The target is a polyketide cyclase/dehydrase/lipid transport protein from Pseudonocardiaceae.

Target sequence: MPKVNATATVPASPAHTWAVASDLTRFDEWMTLHDGWRGELPTEIGRGTSLTSVVKVMGLRNRVSWLVESYTPPSALTIKGRGVGGVTVALTLSIRSAGGGAAVTIDAEVTGRPLFGPVGMAVGRAVRADVRRSVAALADLVR

Starting minibinder sequence: QNFYEKITKTSYRLAKQILSKNYDDDDDDDDDDDDDDDDGDVDEDKIQKAAAEMAPVLLYIFSQ

Computed backbone of the complex, before any changes:
Amino acid sequence: MPKVNATATVPASPAHTWAVASDLTRFDEWMTLHDGWRGELPTEIGRGTSLTSVVKVMGLRNRVSWLVESYTPPSALTIKGRGVGGVTVALTLSIRSAGGGAAVTIDAEVTGRPLFGPVGMAVGRAVRADVRRSVAALADLVR
Amino acid sequence: QNFYEKITKTSYRLAKQILSKNYDDDDDDDDDDDDDDDDGDVDEDKIQKAAAEMAPVLLYIFSQ
Repeated sequence: MPKVNATATVPASPAHTWAVASDLTRFDEWMTLHDGWRGELPTEIGRGTSLTSVVKVMGLRNRVSWLVESYTPPSALTIKGRGVGGVTVALTLSIRSAGGGAAVTIDAEVTGRPLFGPVGMAVGRAVRADVRRSVAALADLVR
Repeated sequence: QNFYEKITKTSYRLAKQILSKNYDDDDDDDDDDDDDDDDGDVDEDKIQKAAAEMAPVLLYIFSQ
């Protein structure tokens, strides 16, 4: 599986939603794939910032080294990671005005040789489920 | 539960889900062929064989 996404409408302003969603220290409150940062978090985020985290999928963990590929506050953040086993991950968080609040989209793309078979299909479905749960949890958190 | 047991159980569960094509639903014994469905009873030997093929891949990708 190459790409998944989910979108939720939130009853908060785009600016407030961005402040919560882009706060790396709060990822464990809503991003269900996230199983903690490793090492020190940077004081500022921007293109070229390096981060290390553990991602949890299907109850299994993979350590991911991330690079911030683009950072466009207050609307978009893209990070690209290299995980164990030749797995590459790209995550994009996007926020826009919608109705009286905001719409939040998370795009995830997971690739790598081990993912070309049935394991890749299972990972794709699990990541999609987690992304859906995560946007719903973010909507609850910013309420 | 140790890491290898988790890999083994996950491999079996995923193999069963994939071969039955009913990841999100309860099992359904409808054997009618549809364009995109292959419901029904999947041979335990096929599940075990698929799980055995998936387990090394999961071990390669994941860690504790």

All structures and binding outcomes described here are computed predictions, not measurements.

## Trial 1: I18V/V57T/I61W/F62W

The starting design is the first running best. Binder I18 rests on target P118, and binder V57 on target P114 and V119. Binder I61 meets target N62, V87 and P114, while binder F62 lies against target V57, M58 and L60 through N62.

I18V/V57T/I61W/F62W is expected to hurt greatly and is dropped. No reliable complex is predicted. The tryptophans may be too bulky, but their effect cannot be separated from the other changes.

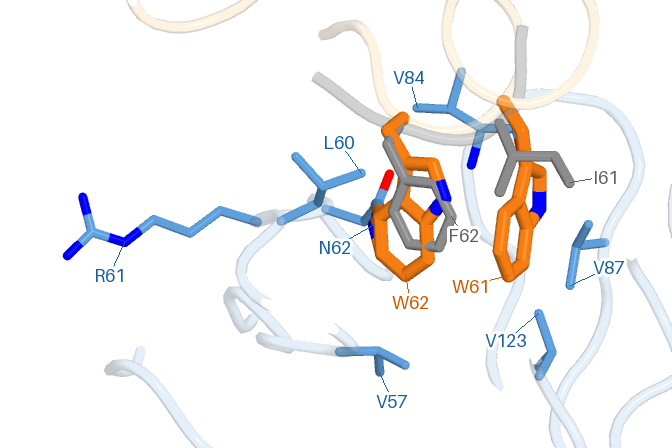
Binder I61W/F62W, with old side chains in gray, new ones in orange, and target residues including L60, N62 and V87 in blue. Here and below, any dashes link polar atoms that lie close in one sampled model; some don't hold up in repeat predictions, and the text doesn't count them.

## Trial 2: T10I

T10, in the binder's first helix, touches target L60. T10I keeps a branched side chain but removes its hydroxyl.

The change is expected to help and enters the running best. Isoleucine still touches target L60, probably offering that leucine a more suitable, fully nonpolar partner. Farther along the helix, binder Y23 gains contact with target M121 and a backbone hydrogen bond to target R125.

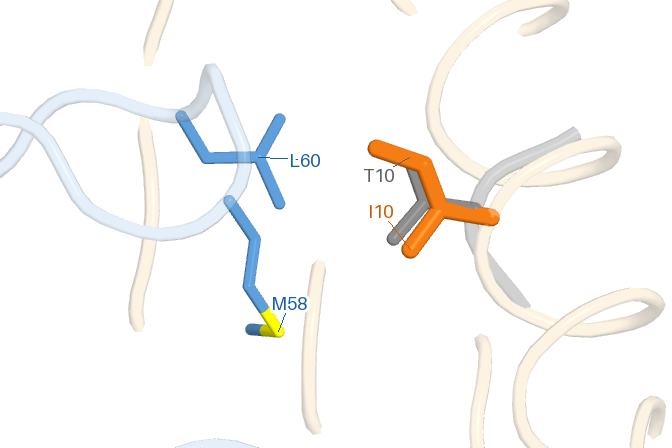
Binder T10I beside target M58 and L60.

## Trial 3: K6E/I10V/F62W/S63N

Binder K6 hydrogen-bonds to the backbone of target G59, and binder I10 and F62 both touch target L60. Binder S63 pairs its backbone with that of target R61.

Together, the changes are expected to hurt severely, and the running best stands. The variant cannot be placed with confidence. It shares F62W with trial 1, which casts suspicion on tryptophan without isolating it.

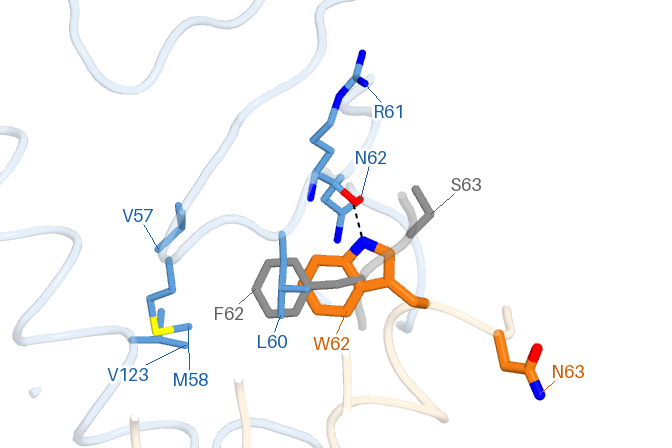
Binder F62W/S63N near target M58, L60, R61 and N62.

## Trial 4: V57Q

In the binder's second helix, V57 sits against target P114 and V119. V57Q substitutes a longer side chain ending in a polar amide.

This is expected to hurt, so valine stays. Glutamine keeps target V119 but loses P114, and binder Y23 lets go of target M121 and R125. In this sequence, the amide seems to give up nonpolar contact without earning a hydrogen bond in return.

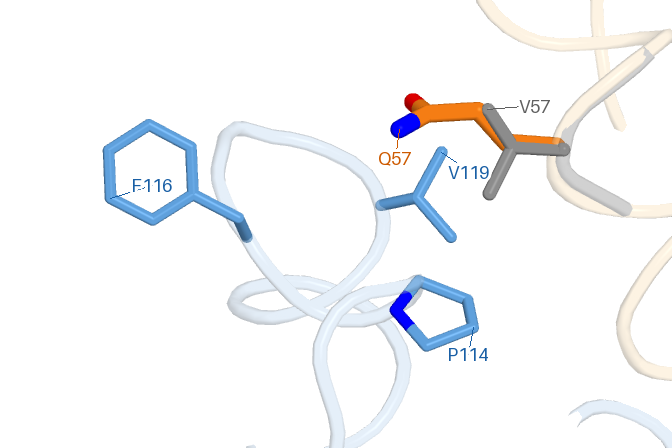
Binder V57Q with target P114, F116 and V119.

## Trial 5: K6E/I7V/Y23H/I61R

Binder K6 and I7 lie against target L60, and binder Y23 reaches target M121 and R125. In the second helix, binder I61 contacts target V87 and P114.

The set is expected to hurt badly and is discarded. No dependable bound arrangement emerges. Putting a charged arginine among nonpolar groups could be costly, although the other changes may matter as much.

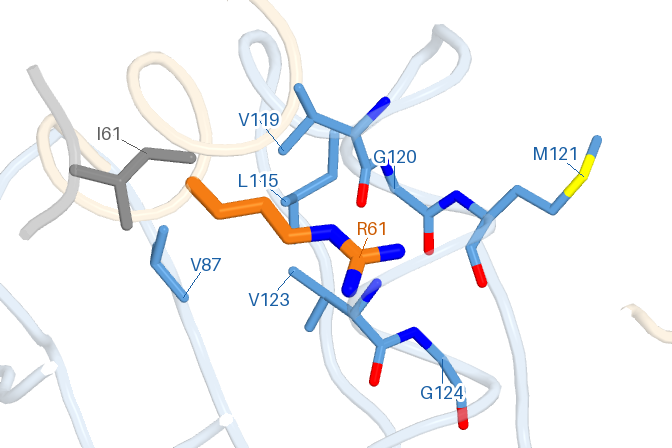
Binder I61R, laid onto the earlier design's pose, near target V87, L115, V119 and V123.

## Trial 6: F62M

F62, in the loop after the binder's second helix, spans target M58, L60, R61 and N62. F62M trades its ring for a flexible nonpolar chain.

This change alone is expected to hurt greatly, and phenylalanine is retained. The prediction no longer settles on a binding position. Nonpolar character is apparently insufficient here, and the broad, rigid ring may be what seats the loop against the target strand.

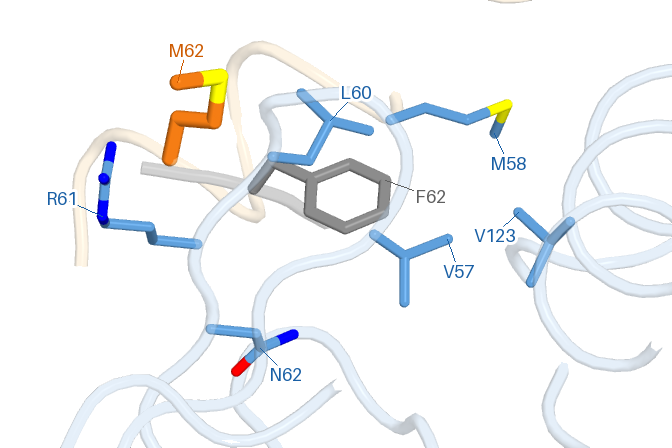
Binder F62M among target V57, M58, L60, R61 and V123.

## Trial 7: K6A/I7M/I10M/M54Q

Binder K6, I7 and I10 gather around target L60, while binder M54 covers target P118 and V119.

K6A/I7M/I10M/M54Q is expected to hurt sharply and is not kept. With no trustworthy complex, there are no new contacts to explain why. Alanine cannot make the lysine's side-chain hydrogen bond, and glutamine brings polarity to a nonpolar patch, so both helices may suffer.

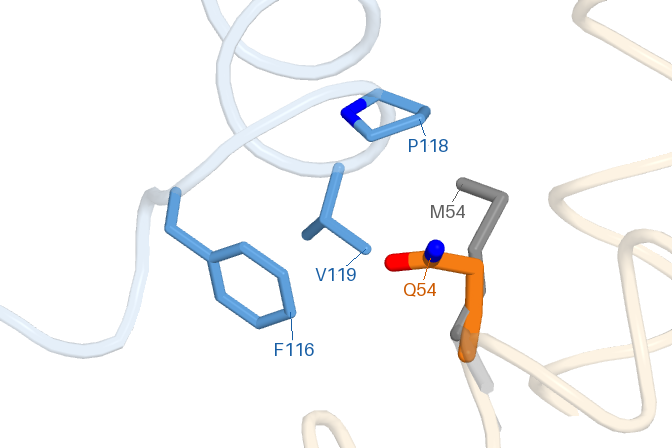
Binder M54Q next to target F116, P118 and V119.

## Trial 8: F3Y/I10T/L14K/L58F

Binder F3 grazes target L60, which binder I10 contacts more fully. Binder L14 meets target M58 and A122, and binder L58 meets target V119.

The running best is unchanged, because this combination is expected to hurt a great deal. Its placement is uncertain. I10T reverses the gain of trial 2, and a charge at binder position 14 or a ring at 58 may add to the cost.

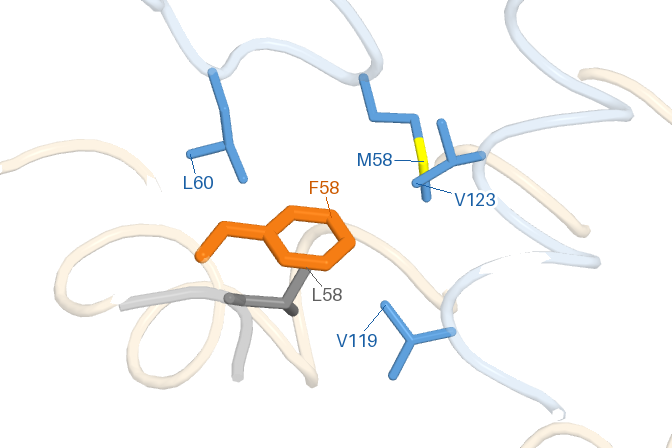
Binder L58F amid target M58, L60, V119 and V123.

## Trial 9: K6E

Binder K6 leans on target G59 and L60 and hydrogen-bonds to the G59 backbone. K6E reverses its charge.

The reversal is expected to hurt severely, so lysine remains. Glutamate still touches target L60, but the hydrogen bond disappears. The likely reason is that lysine can donate a hydrogen bond to a backbone carbonyl, whereas a charged glutamate cannot. This change could also account for much of the loss in trials 3 and 5.

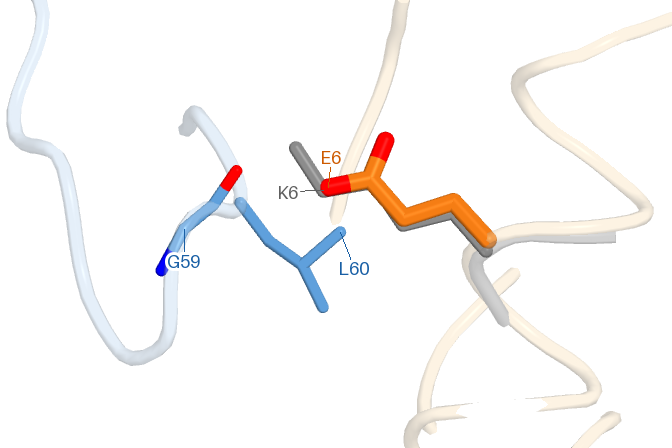
Binder K6E beside target G59 and L60.

## Trial 10: L14I/Y23L/M54Y/V57Q

Binder L14 touches target M58 and A122, and binder Y23 touches target M121 and R125. Binder M54 and V57 share target V119, also reaching P118 and P114, respectively.

L14I/Y23L/M54Y/V57Q is expected to help and becomes the running best. Binder Q57 hydrogen-bonds to the backbone of target P114 and F116 while lying against F116 and V119. Binder I14 contacts target P118, V119 and A122, binder Y54 keeps the methionine's partners, and binder I10 adds target M58. Binder L23 makes no lasting contact, and binder I61 loses target V87.

V57Q is unfavorable alone in trial 4. Its new neighbors may position the amide to reach the target loop, although no single change can take the credit.

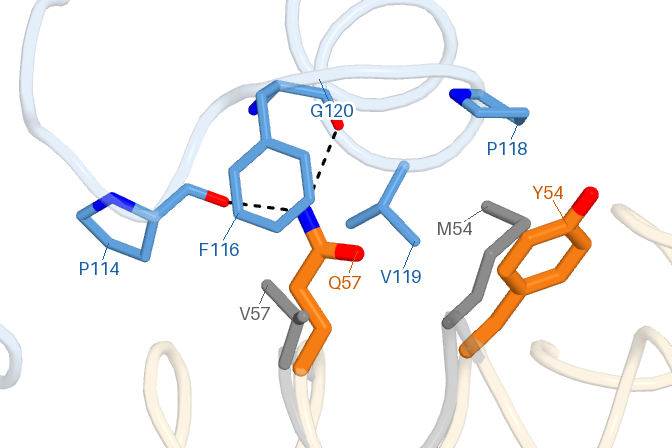
Binder M54Y/V57Q along target P114, F116, P118 and V119.

## Trial 11: E5Q/S11A/I18M/Y60M

Binder E5 and S11 have no consistent target partner. Binder I18 touches target P118, and binder Y60 lies over target G85 and P114.

These changes are expected to help, and all are carried forward. Binder M18 and M60 keep target P118 and P114, respectively, while binder Q5 and A11 stay out of steady contact. Target G85 is released, and binder F62 loses target N62. The contacts do not explain the gain, though alanine may stabilize the first helix.

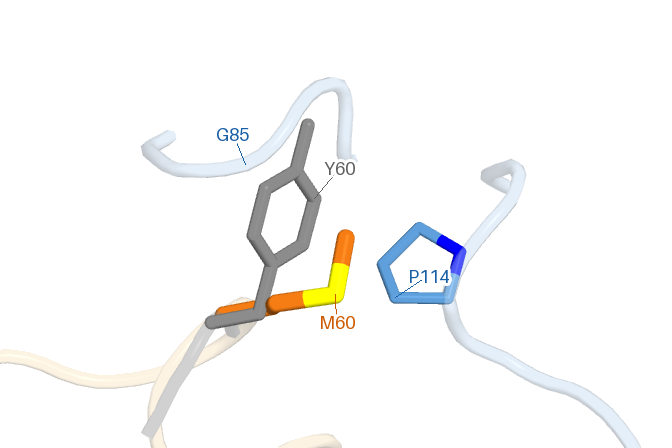
Binder Y60M near target G85 and P114.

## Trial 12: Q57G

Binder Q57 hydrogen-bonds to the backbone of target P114 and F116 and touches V119. Q57G removes the side chain entirely.

The removal is expected to hurt greatly, and glutamine stays. Glycine only brushes target P114, although binder I61 regains target V87. Losing the hydrogen bonds and packing probably matters, and glycine may also loosen the helix.

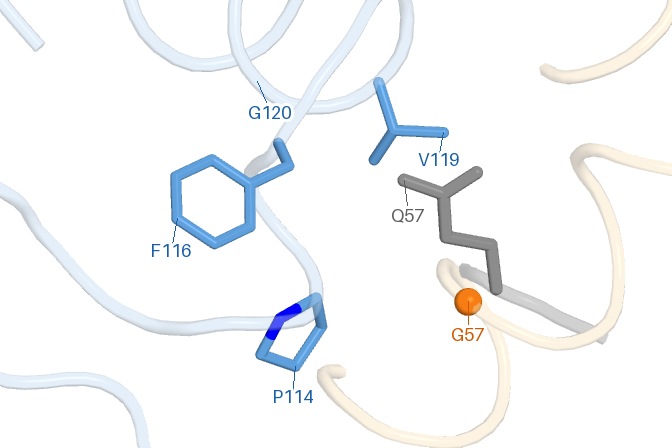
Binder Q57G with target P114, F116, V119 and G120.

## Trial 13: M60V

Binder M60 rests on target P114. M60V puts a shorter, branched side chain there.

This is expected to make little difference, so the running best keeps methionine. Valine reaches the same proline, suggesting that a modest nonpolar contact is enough at this position.

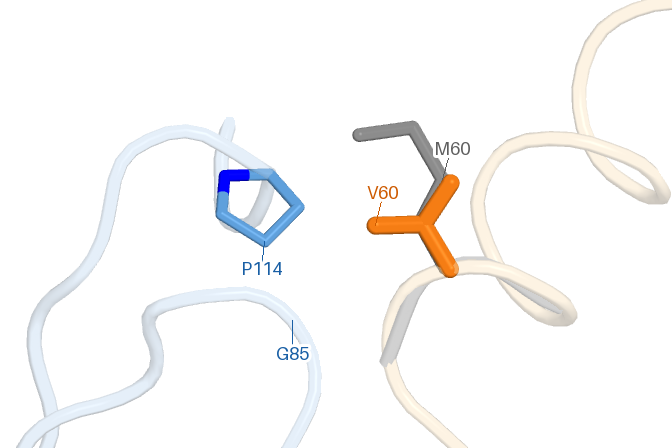
Binder M60V beside target G85 and P114.

## Trial 14: I14Y

Binder I14 fits against P118, V119 and A122 in the target helix. I14Y introduces an aromatic ring bearing a hydroxyl.

Tyrosine is expected to hurt badly and is rejected. It touches target A122 and hydrogen-bonds to its backbone, but leaves P118 and V119. Binder M18 also loses target P118, and binder Q57 loses its hydrogen bonds. The ring probably shifts the binder, disrupting more than its new bond repays.

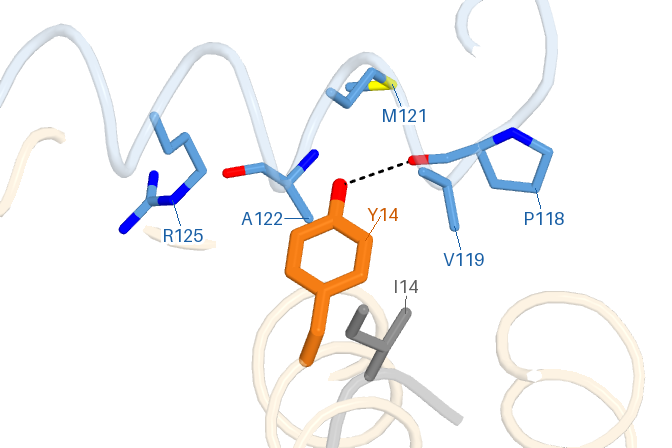
Binder I14Y by target P118, V119, A122 and R125.

## Trial 15: K6T/I10A/M60Q/I61T

Binder K6 hydrogen-bonds to target G59, and binder I10 covers target M58 and L60. Binder M60 and I61 both touch target P114, with the isoleucine also reaching L115.

The combination is expected to hurt and is set aside. Binder T6 touches target G59 and L60 without the hydrogen bond, while binder A10 and Q60 make only glancing contact. Binder T61 preserves the isoleucine's contacts, including a backbone hydrogen bond to target N62, so the loss may arise mainly at the other positions.

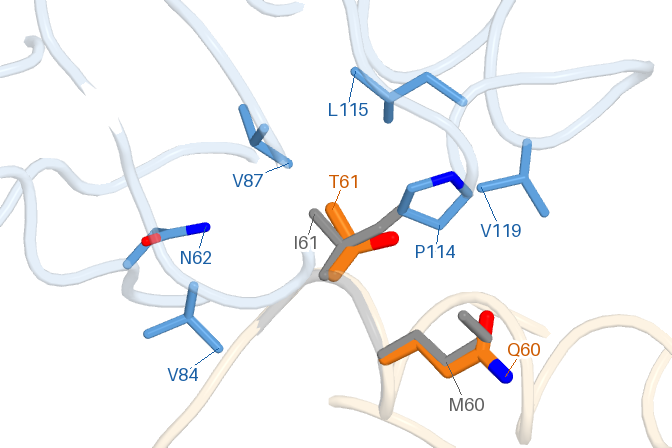
Binder M60Q/I61T near target N62, V84, P114 and L115.

## Trial 16: Q57Y

Binder Q57 lies against target F116 and V119 and hydrogen-bonds to the target loop's backbone. Q57Y replaces its amide with a larger phenol group.

The change is expected to hurt, leaving the running best as it is. Tyrosine touches target P114 but makes none of those bonds. Binder I14 and L58 lose target V119 and binder F62 loses target V123, though binder I61 regains target V87. The ring may hold the binder away from the target helix.

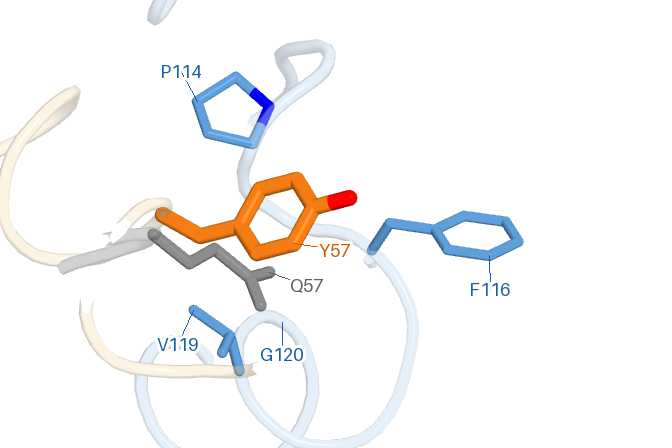
Binder Q57Y alongside target P114, F116 and V119.

## Trial 17: F3W/I7L/Y54D/S63T

Binder F3 skims target L60, and binder I7 sits against it. Binder Y54 covers target P118 and V119, while binder S63 shares a backbone hydrogen bond with target R61.

F3W/I7L/Y54D/S63T is expected to hurt severely and is dropped. No convincing complex is predicted. Aspartate against a nonpolar patch is a plausible cause, but it is never tested alone.

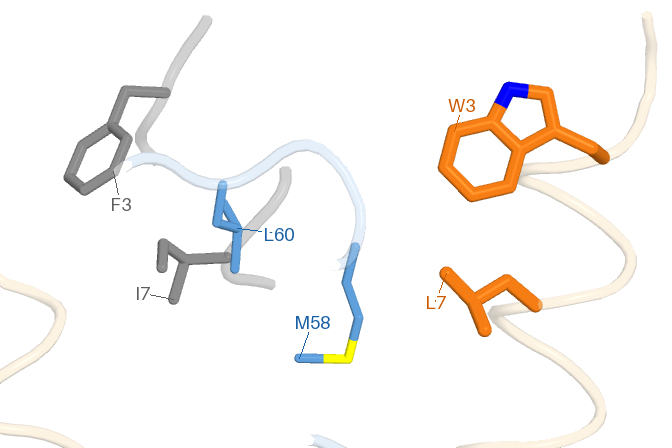
Binder F3W/I7L, laid onto the earlier design's pose, beside target M58 and L60.

## Trial 18: F3V/K6Q/F62Y/S63Q

Binder F3 lightly touches target L60, and binder K6 and S63 hydrogen-bond to target G59 and R61, respectively. Binder F62 nestles among target V57, M58, L60, R61 and V123.

These changes are expected to hurt greatly, and none is kept. Binder V3 has no stable contact, binder Y62 retains only target L60, and binder I7 loses that leucine. Binder Q6 and Q63 touch target G59 and V84, respectively, without the former hydrogen bonds. The added hydroxyl may unseat the ring, although losing the lysine could also contribute.

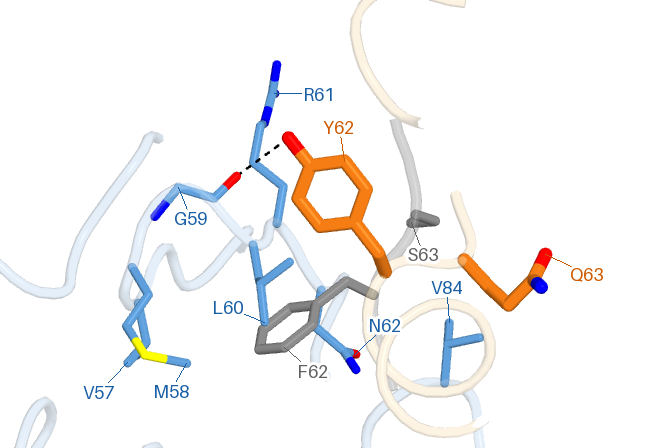
Binder F62Y/S63Q near target M58, L60, R61 and V84.

## What the predictions favor

The best design overall comes from trial 11. It carries E5Q/T10I/S11A/L14I/I18M/Y23L/M54Y/V57Q/Y60M, which together are expected to help greatly relative to the start.

Final sequence: QNFYQKITKIAYRIAKQMLSKNLDDDDDDDDDDDDDDDDGDVDEDKIQKAAAEYAPQLLMIFSQ

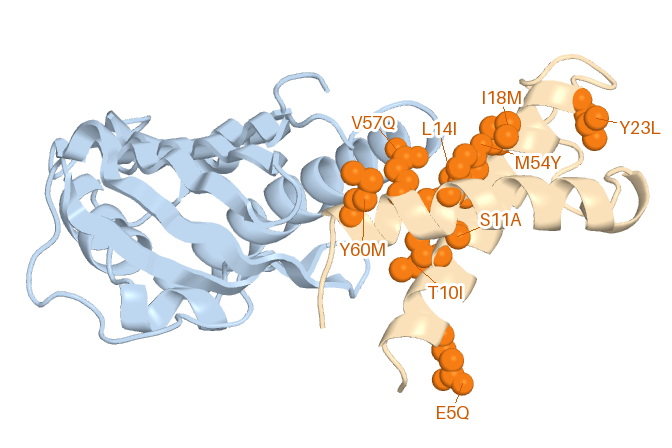
The whole final complex, with the target in pale blue, the binder in pale orange, and side chains that differ from the start as orange spheres.

The predictions favor a binder that covers two largely nonpolar regions and hydrogen-bonds to the exposed backbone beside them. Along target V57 through N62, they favor lysine at binder position 6 to reach target G59, isoleucines at binder 7 and 10 around target L60, and phenylalanine at binder 62. The backbones of binder I61 and S63 secure this edge through target N62 and R61.

Along target P114 through A122, they favor a compact aliphatic residue at binder position 14 and nonpolar surface from binder M18, Y54, L58 and I61. Glutamine suits binder position 57 when its surroundings let it bond to the target loop. Binder position 60 accepts methionine or valine.

Single changes argue most clearly against glutamate at binder position 6, tyrosine at 14, glycine or tyrosine at 57, and methionine at 62. Charged residues at binder 14, 54 or 61 and tryptophan or tyrosine at 62 also look unfavorable, though that evidence comes only from combined changes.